# Minibinder mutants against a Clostridiales bS18 alanine N-acetyltransferase

Target sequence: MIIREWKIADNEVIEALERECFKTPWTREMLDGSFTLNNFAGFIADENGSVAGYIGVIYDEWDGEILNVAVRESERKKGYGKALMQTALDFLKEKGKENVFLEVRRGNIVAQNLYFSLGFTKIGERKKYYENTEDAFVLGKKLR

Starting binder sequence: RKYTFEDYLQMFAVAPTYLYGPGGVDLDPEWAKLFEERFEEKKEIMRKDGASEEEIEEFFKSLQ

Modelled complex:
Amino acid sequence: MIIREWKIADNEVIEALERECFKTPWTREMLDGSFTLNNFAGFIADENGSVAGYIGVIYDEWDGEILNVAVRESERKKGYGKALMQTALDFLKEKGKENVFLEVRRGNIVAQNLYFSLGFTKIGERKKYYENTEDAFVLGKKLR
Amino acid sequence: RKYTFEDYLQMFAVAPTYLYGPGGVDLDPEWAKLFEERFEEKKEIMRKDGASEEEIEEFFKSLQ
């Protein structure tokens, strides 16, 4: 397993993974558009030349946000999600960010437990955020 | 002015997403204080760039 930089050429595979992993996936246009930003960074879990998962982050002067983290269903429970998250957290910490935030479905207990194990805590919630039917927990972690 | 609307969207990407996104966010008090501080800092950046209070209000309203 290798974690490497997410590059625009990866977006064909990422688009397919988005459709596989999310009910409201990012479009190809949104994925390509991220690479025009100065404040976006992404990483890929590479298993022998195959994309097993990815993570995208955005940041401003003070803080960061995990936009998406996804692992191909057949590659889950092999530590890829944790490795991707740790890489993103290390990146944001190196950038000097104070905090990092993310949203997660209330019903996604597996992801929540991973984030709690990485030092995230629940800091709030959004009602009916996902598909206007499912609440989101807002999680935060101090990086410095 | 030095910054366009798109520049502000990128510069303020994290905290406005949490405060002024769809549905709003119910935050624990200590985090609500931090987000409020971020919001005031962002407004001050716009003021120093020459934005009026009306322009600042309309900008953040448009994010909701």

The target was the [ribosomal protein bS18]-alanine N-acetyltransferase of a Clostridiales bacterium, and the binder was a 64-residue miniprotein. All structures and binding outcomes here came from computational prediction, and none was measured in an experiment.

The site lay mostly on the target's strands. Binder Val14, in helix 1, sat against the acidic target stretch from Tyr59 to Glu65, and joined binder Tyr18, Trp31 and Phe35 around target Phe101. The binder loop after helix 1 made backbone hydrogen bonds to target Ile123 and Glu125, while helix 2 ran past target Trp62. Each mutant was made from the current lead, the best binder up to that point, and compared with it.

1. Pro16Ala and Lys42Leu raised predicted affinity greatly over the starting design. In binder helix 2, Lys42 had formed a salt bridge with target Asp60 and rested on target Trp62, whereas leucine only grazed Trp62. Binder Ala15 gained a backbone hydrogen bond to target Asp60. Position 16 had no lasting target contact in either form, but removing a proline may have steadied helix 1. The two effects could not be separated, and both mutations were carried forward in the current lead.

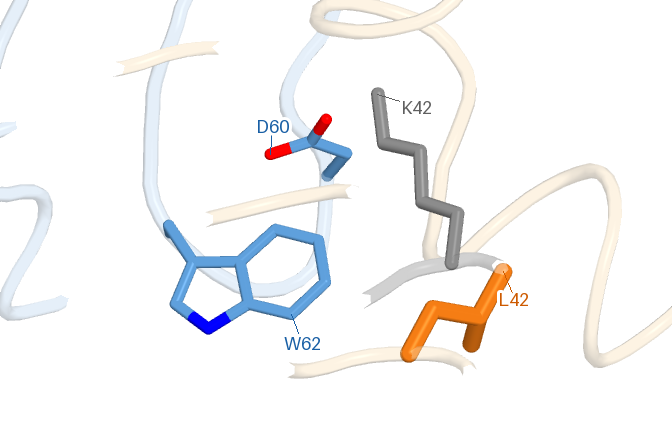
Lys42Leu near target Asp60 and Trp62, with the old side chain in gray, the new one in orange and target residues in blue. These views use one predicted model apiece and draw its polar contacts as dashes; a bond that most other predictions lack is treated as absent in the text.

2. With Leu27Met and Trp31Glu, predicted binding was reduced. Methionine kept the binder loop's contacts with target Ile123 and Val138. Binder Trp31 had covered target Asn99, Phe101, Ile123 and Lys142, but glutamate reached only Ile123. A small, charged side chain was probably a poor substitute for a broad ring on this partly nonpolar surface.

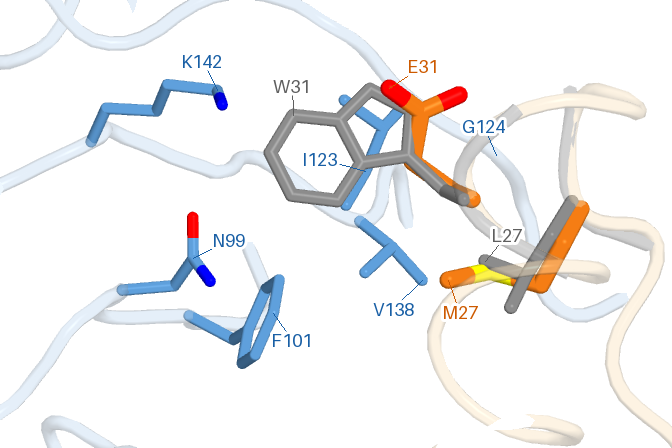
Leu27Met and Trp31Glu among target Asn99, Phe101, Ile123, Val138 and Lys142.

3. Gly21Tyr and Phe35Arg had a strongly negative predicted effect. The new tyrosine in the binder loop, like the glycine, merely brushed target Arg126. In helix 2, binder Phe35 had leaned on target Phe101, and arginine found no steady partner. Lost aromatic packing was a plausible cause, though the loop may also have needed glycine's flexibility, since binder Pro22 lost its backbone hydrogen bond to target Arg126.

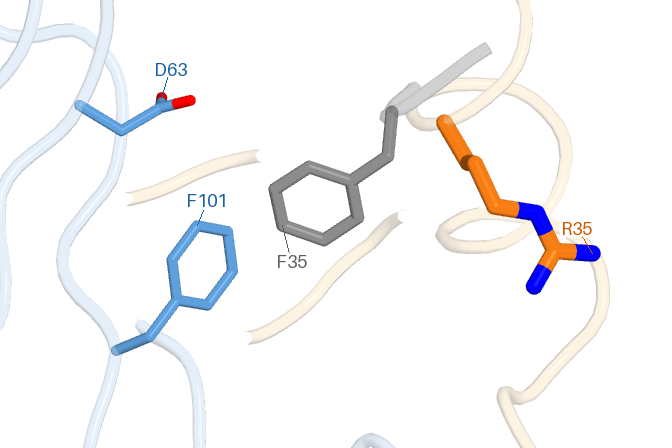
Phe35Arg beside target Asp63 and Phe101.

4. Pro22Asp and Phe35Leu lowered predicted affinity. Aspartate gave up the loop's backbone hydrogen bond from position 22 to target Arg126 and formed no salt bridge in return. Leucine still met target Phe101, although it may have fitted that ring less well than phenylalanine had.

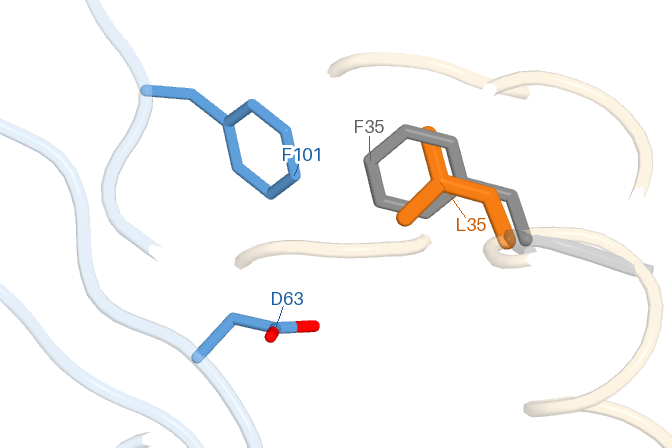
Phe35Leu with target Asp63 and Phe101.

5. After Val14Ile and Leu27Lys, predicted affinity fell sharply. Isoleucine kept most of valine's contacts from helix 1 but lost target Ile58, so the added bulk brought no new partners. In the loop, lysine scarcely reached target Ile123 and Gly124, where leucine had nestled against Ile123 and Val138. Either crowding at position 14 or a charge beside nonpolar residues could have been responsible.

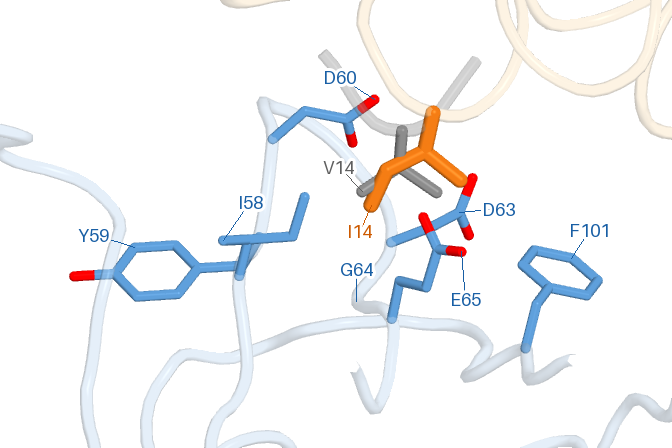
Val14Ile amid target Ile58, Tyr59, Asp60, Asp63, Gly64, Glu65 and Phe101.

6. Leu34Gln and Leu42Val, both in helix 2, left predicted binding much reduced. Each leucine had been at the fringe of the interface. Glutamine now hydrogen-bonded to target Asn99 and valine pressed on target Trp62, while binder Phe12 lost its contact with that tryptophan. The mixed contact changes did not explain so large a drop, but both new residues favor helices less than leucine does, which may have mattered.

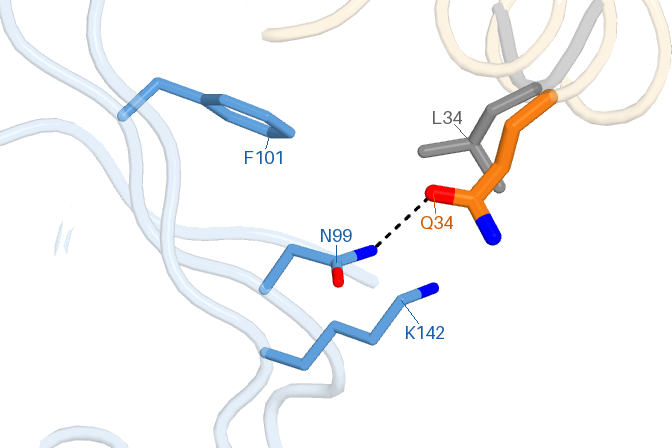
Leu34Gln near target Asn99, Phe101 and Lys142.

7. For Met11Glu with Asp26Lys, the predicted effect was strongly negative. Binder Met11, in helix 1, had lain against target Glu61. Glutamate kept the backbone hydrogen bond to that residue but brought two negative charges together. Lysine preserved the loop's backbone bond to target Glu125 and removed a similar pairing of acids, so repulsion at position 11 seemed the likelier cause.

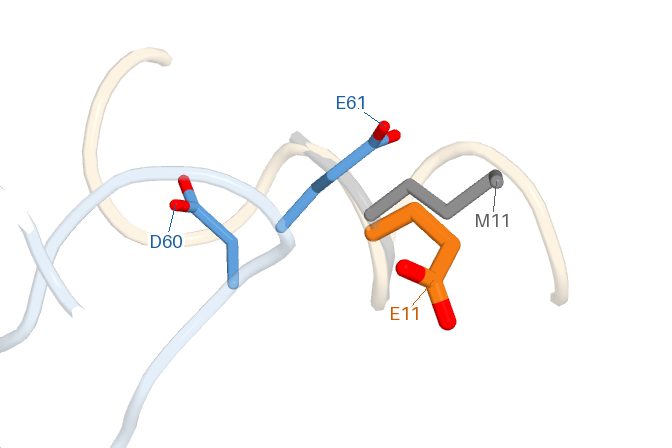
Met11Glu next to target Asp60 and Glu61.

8. Ala15Tyr and Val25Tyr brought a large fall in predicted affinity. Binder Tyr15 reached target Asp63 and Phe101, hydrogen-bonding to the former, but alanine's backbone bond to target Asp60 disappeared. Binder Val14 also parted from target Ile58. Position 25 stayed on target Arg126. A bulky ring at position 15 may have shifted helix 1 out of its close fit.

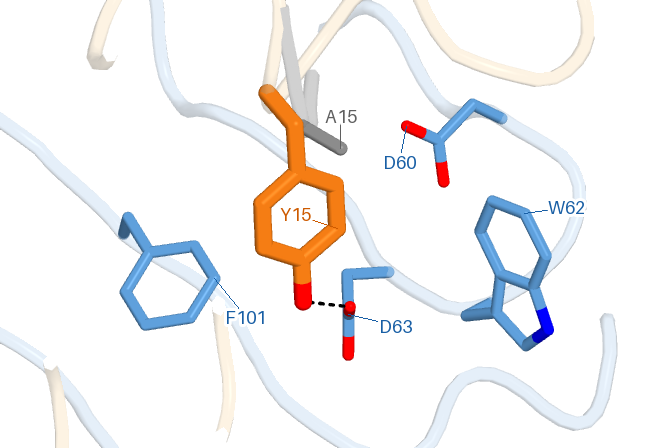
Ala15Tyr with target Asp60, Trp62, Asp63 and Phe101.

9. When Val14Thr was paired with Leu42Val, predicted binding was greatly reduced. Threonine added a hydrogen bond to target Asp60 but retained packing only with Asp63 and Phe101, which suggested that this spot suited a nonpolar side chain despite the surrounding acids. Binder Val42 again contacted target Trp62, as in mutant 6, and could have shared the blame.

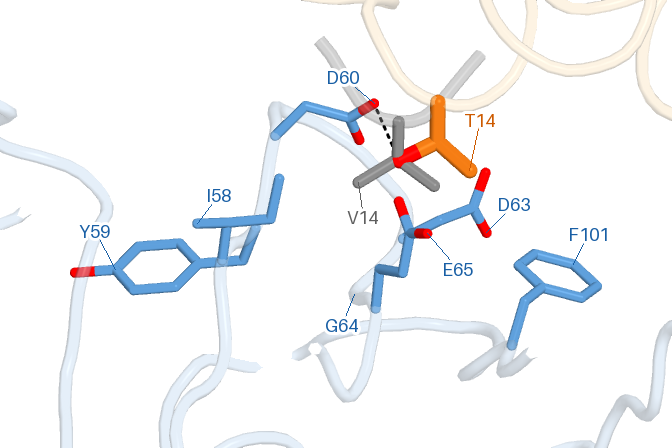
Val14Thr among target Ile58, Tyr59, Asp60, Asp63, Gly64, Glu65 and Phe101.

10. The predicted effect of Ala13Gly and Val25Phe was negative. Phenylalanine extended the reach of position 25 from target Arg126 to Glu103 and Val138 as well. However, binder Thr17 lost its backbone bond to target Arg126, and binder Leu27 left target Ile123. The ring may have displaced its neighbors, or glycine, which like alanine hardly met the target, may have loosened helix 1.

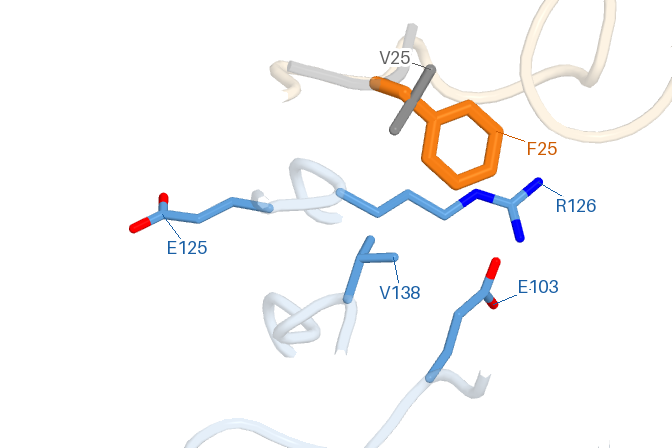
Val25Phe near target Glu103, Glu125, Arg126 and Val138.

11. Pro22Asp and Asp28Ser left predicted binding essentially unchanged, and neither was kept. Serine no longer packed against target Ile123 but preserved the backbone hydrogen bond to it. Position 22 again lost its bond to target Arg126, while binder Glu30 gained a salt bridge to target Lys142. The apparent tolerance of Pro22Asp hinted that Phe35Leu had been the costlier mutation in mutant 4.

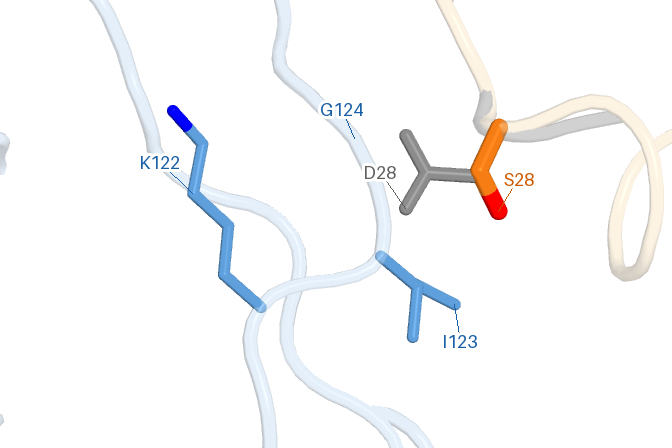
Asp28Ser alongside target Lys122, Ile123 and Gly124.

12. With Leu42His and Ala51His, predicted affinity dropped steeply. Binder His42 settled against target Trp62, which leucine had only skimmed, and loop position 51 had no stable target contact before or after. The contacts offered no explanation, though an effect on the binder's own fold was possible.

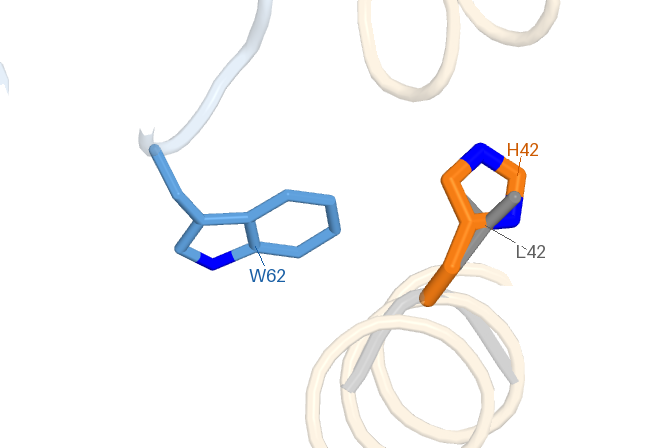
Leu42His beside target Trp62.

13. Tyr18Arg and Arg38Lys reduced predicted binding by a wide margin. Binder Tyr18 had hydrogen-bonded to target Glu65 and Glu103 while packing against both, as well as Phe101 and Val138. Arginine formed salt bridges with the two glutamates, but packed only against Phe101 and came near the positive charge of target Arg126. Lysine reproduced the contacts of binder Arg38, so position 18 was the more probable source of the loss.

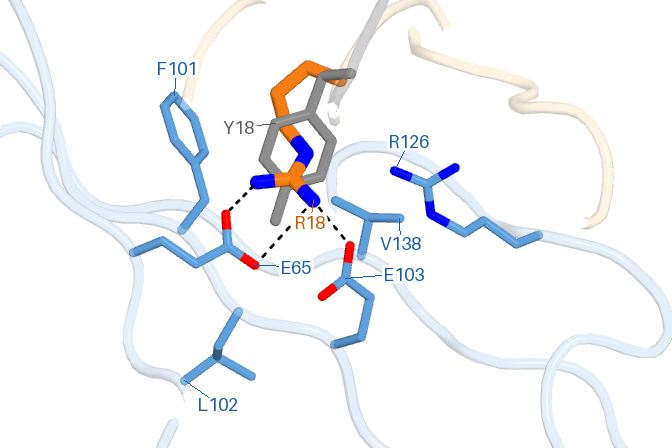
Tyr18Arg surrounded by target Glu65, Phe101, Glu103, Arg126 and Val138.

14. Met11Trp together with Leu27Asp had a large negative predicted effect. Tryptophan maintained methionine's contacts with target Glu61. Aspartate gained a salt bridge to target Lys122, but left Val138 and approached the like charge of Glu125. The loop apparently rearranged, as binder Val25 came off target Arg126 and binder Asp26 lost its backbone bond to target Glu125.

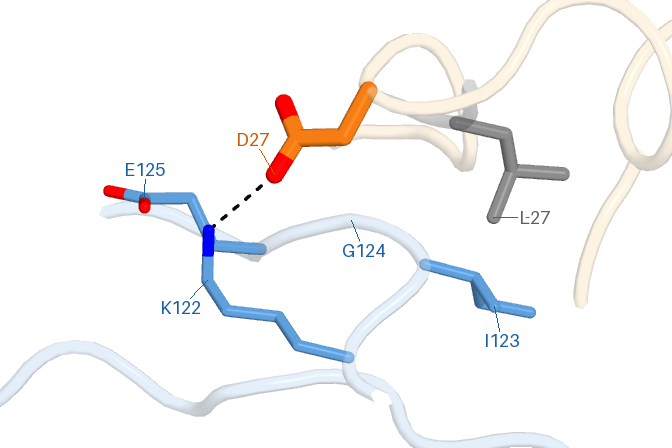
Leu27Asp near target Lys122, Ile123, Gly124 and Glu125, with the old binder superimposed on the new pose.

15. Ala15Tyr and Asp28Tyr sent predicted affinity far down. Binder Tyr28 kept both the backbone bond and the packing with target Ile123. As in mutant 8, binder Tyr15 exchanged the backbone bond to target Asp60 for a hydrogen bond to Asp63, and binder Val14 lost target Ile58. The repeated pattern strengthened the inference that position 15 needed to stay small.

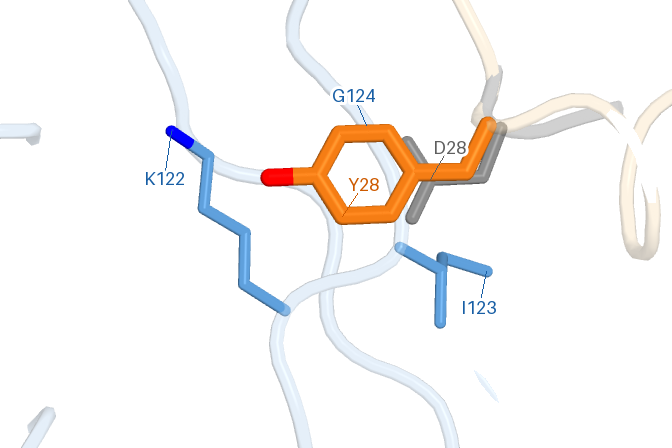
Asp28Tyr alongside target Lys122, Ile123 and Gly124.

16. With Gln10Ser and Phe39Lys, predicted binding was improved. In helix 1, serine gave up glutamine's packing against target Asn39, kept the backbone bond to it and added a hydrogen bond to target Asn38. A short polar side chain may have suited this polar target loop. Position 39 in binder helix 2 made no steady target contact either way, though lysine could have helped indirectly. Both mutations entered the current lead.

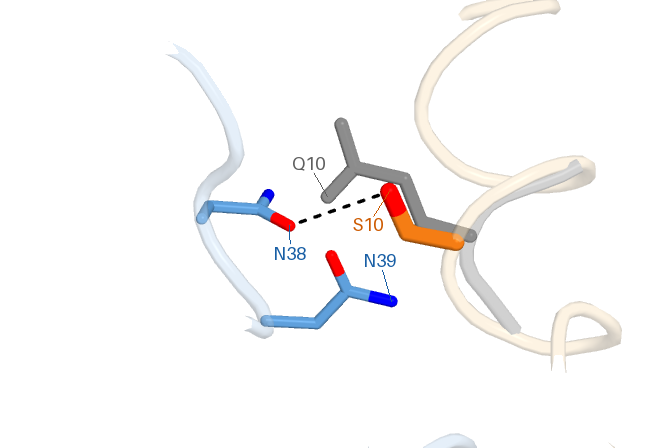
Gln10Ser next to target Asn38 and Asn39.

17. Glu41Arg and Ile45Met made little difference to predicted affinity, and the current lead stood. In helix 2, arginine stayed against target Trp62 but traded glutamate's hydrogen bond to it for a salt bridge with target Glu98. Methionine lay closer on target Glu61 and Trp62 than isoleucine had. Binder Phe12 and Leu27 each lost some packing, perhaps offsetting the gains.

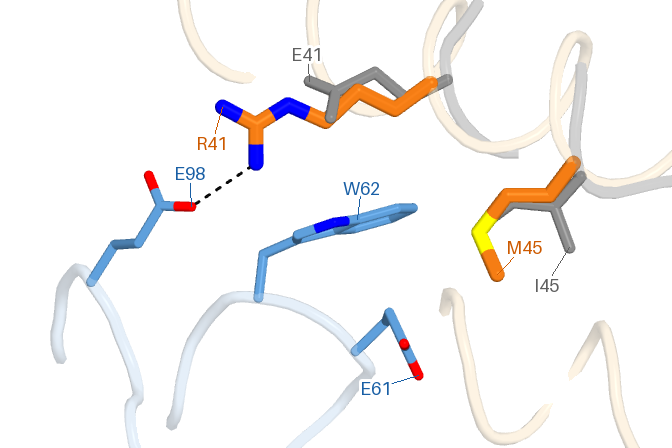
Glu41Arg and Ile45Met around target Glu61, Trp62 and Glu98.

18. Phe12Gln and Val25Ala caused predicted affinity to fall. Binder Phe12, in helix 1, had rested on target Trp62, which glutamine hardly reached. Alanine still met target Arg126, but nearby binder Leu27 slipped off target Ile123. Thinner nonpolar packing at either place could have accounted for the result.

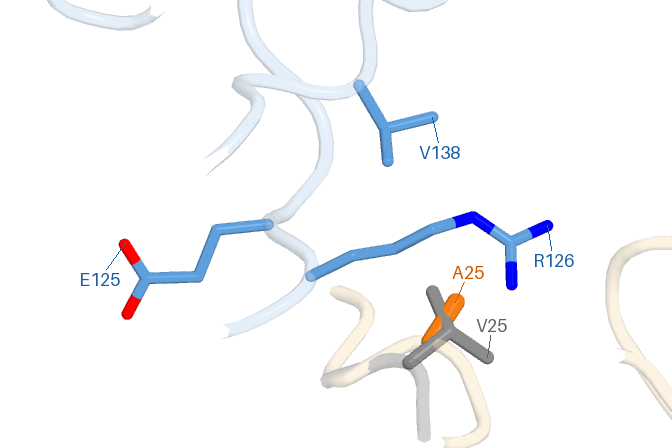
Val25Ala near target Glu125, Arg126 and Val138.

The best design overall was mutant 16, which carried Gln10Ser, Pro16Ala, Phe39Lys and Lys42Leu. Its predicted binding was greatly improved over the start, and its interface was modelled with confidence.

Final binder sequence: RKYTFEDYLSMFAVAATYLYGPGGVDLDPEWAKLFEERKEELKEIMRKDGASEEEIEEFFKSLQ

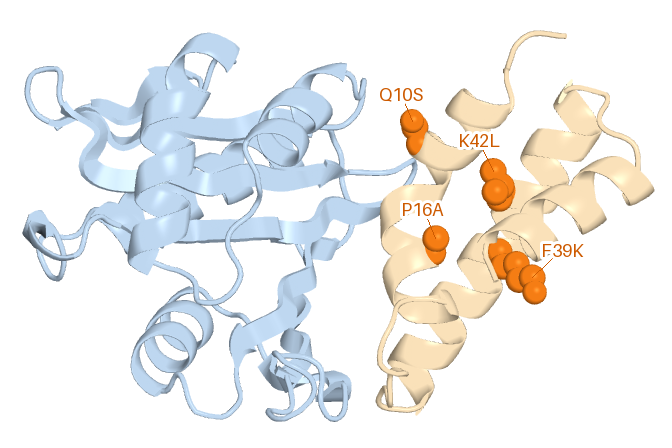
The whole final complex, with the target in pale blue, the binder in pale orange and side chains that differed from the start as orange spheres.

Because mutations came in pairs, the preferences at single positions remained inferences. The predictions favored a largely nonpolar core around target Phe101: a compact valine at binder position 14, a tyrosine at 18 that also hydrogen-bonded to target Glu65 and Glu103, and aromatic rings at 31 and 35. Binder Phe12, Arg38 and Glu41 flanked target Trp62, with the arginine bridging to target Asp63 and Glu98. In the binder loop, they favored a nonpolar residue at 27 and a modest valine at 25, while positions 26 and 28 bonded to the target strand through their backbones. The highest predicted affinity came with a short polar residue at binder position 10, alanines at 15 and 16, lysine at 39 and leucine at 42.

The predictions disfavored bulk at binder position 15, a larger or polar residue at 14, charges at 18, 27, 31 or 35, an acid at 11 facing target Glu61, and valine or histidine at 42. New hydrogen bonds and salt bridges generally did not raise predicted affinity when core packing or backbone bonds were lost along the way.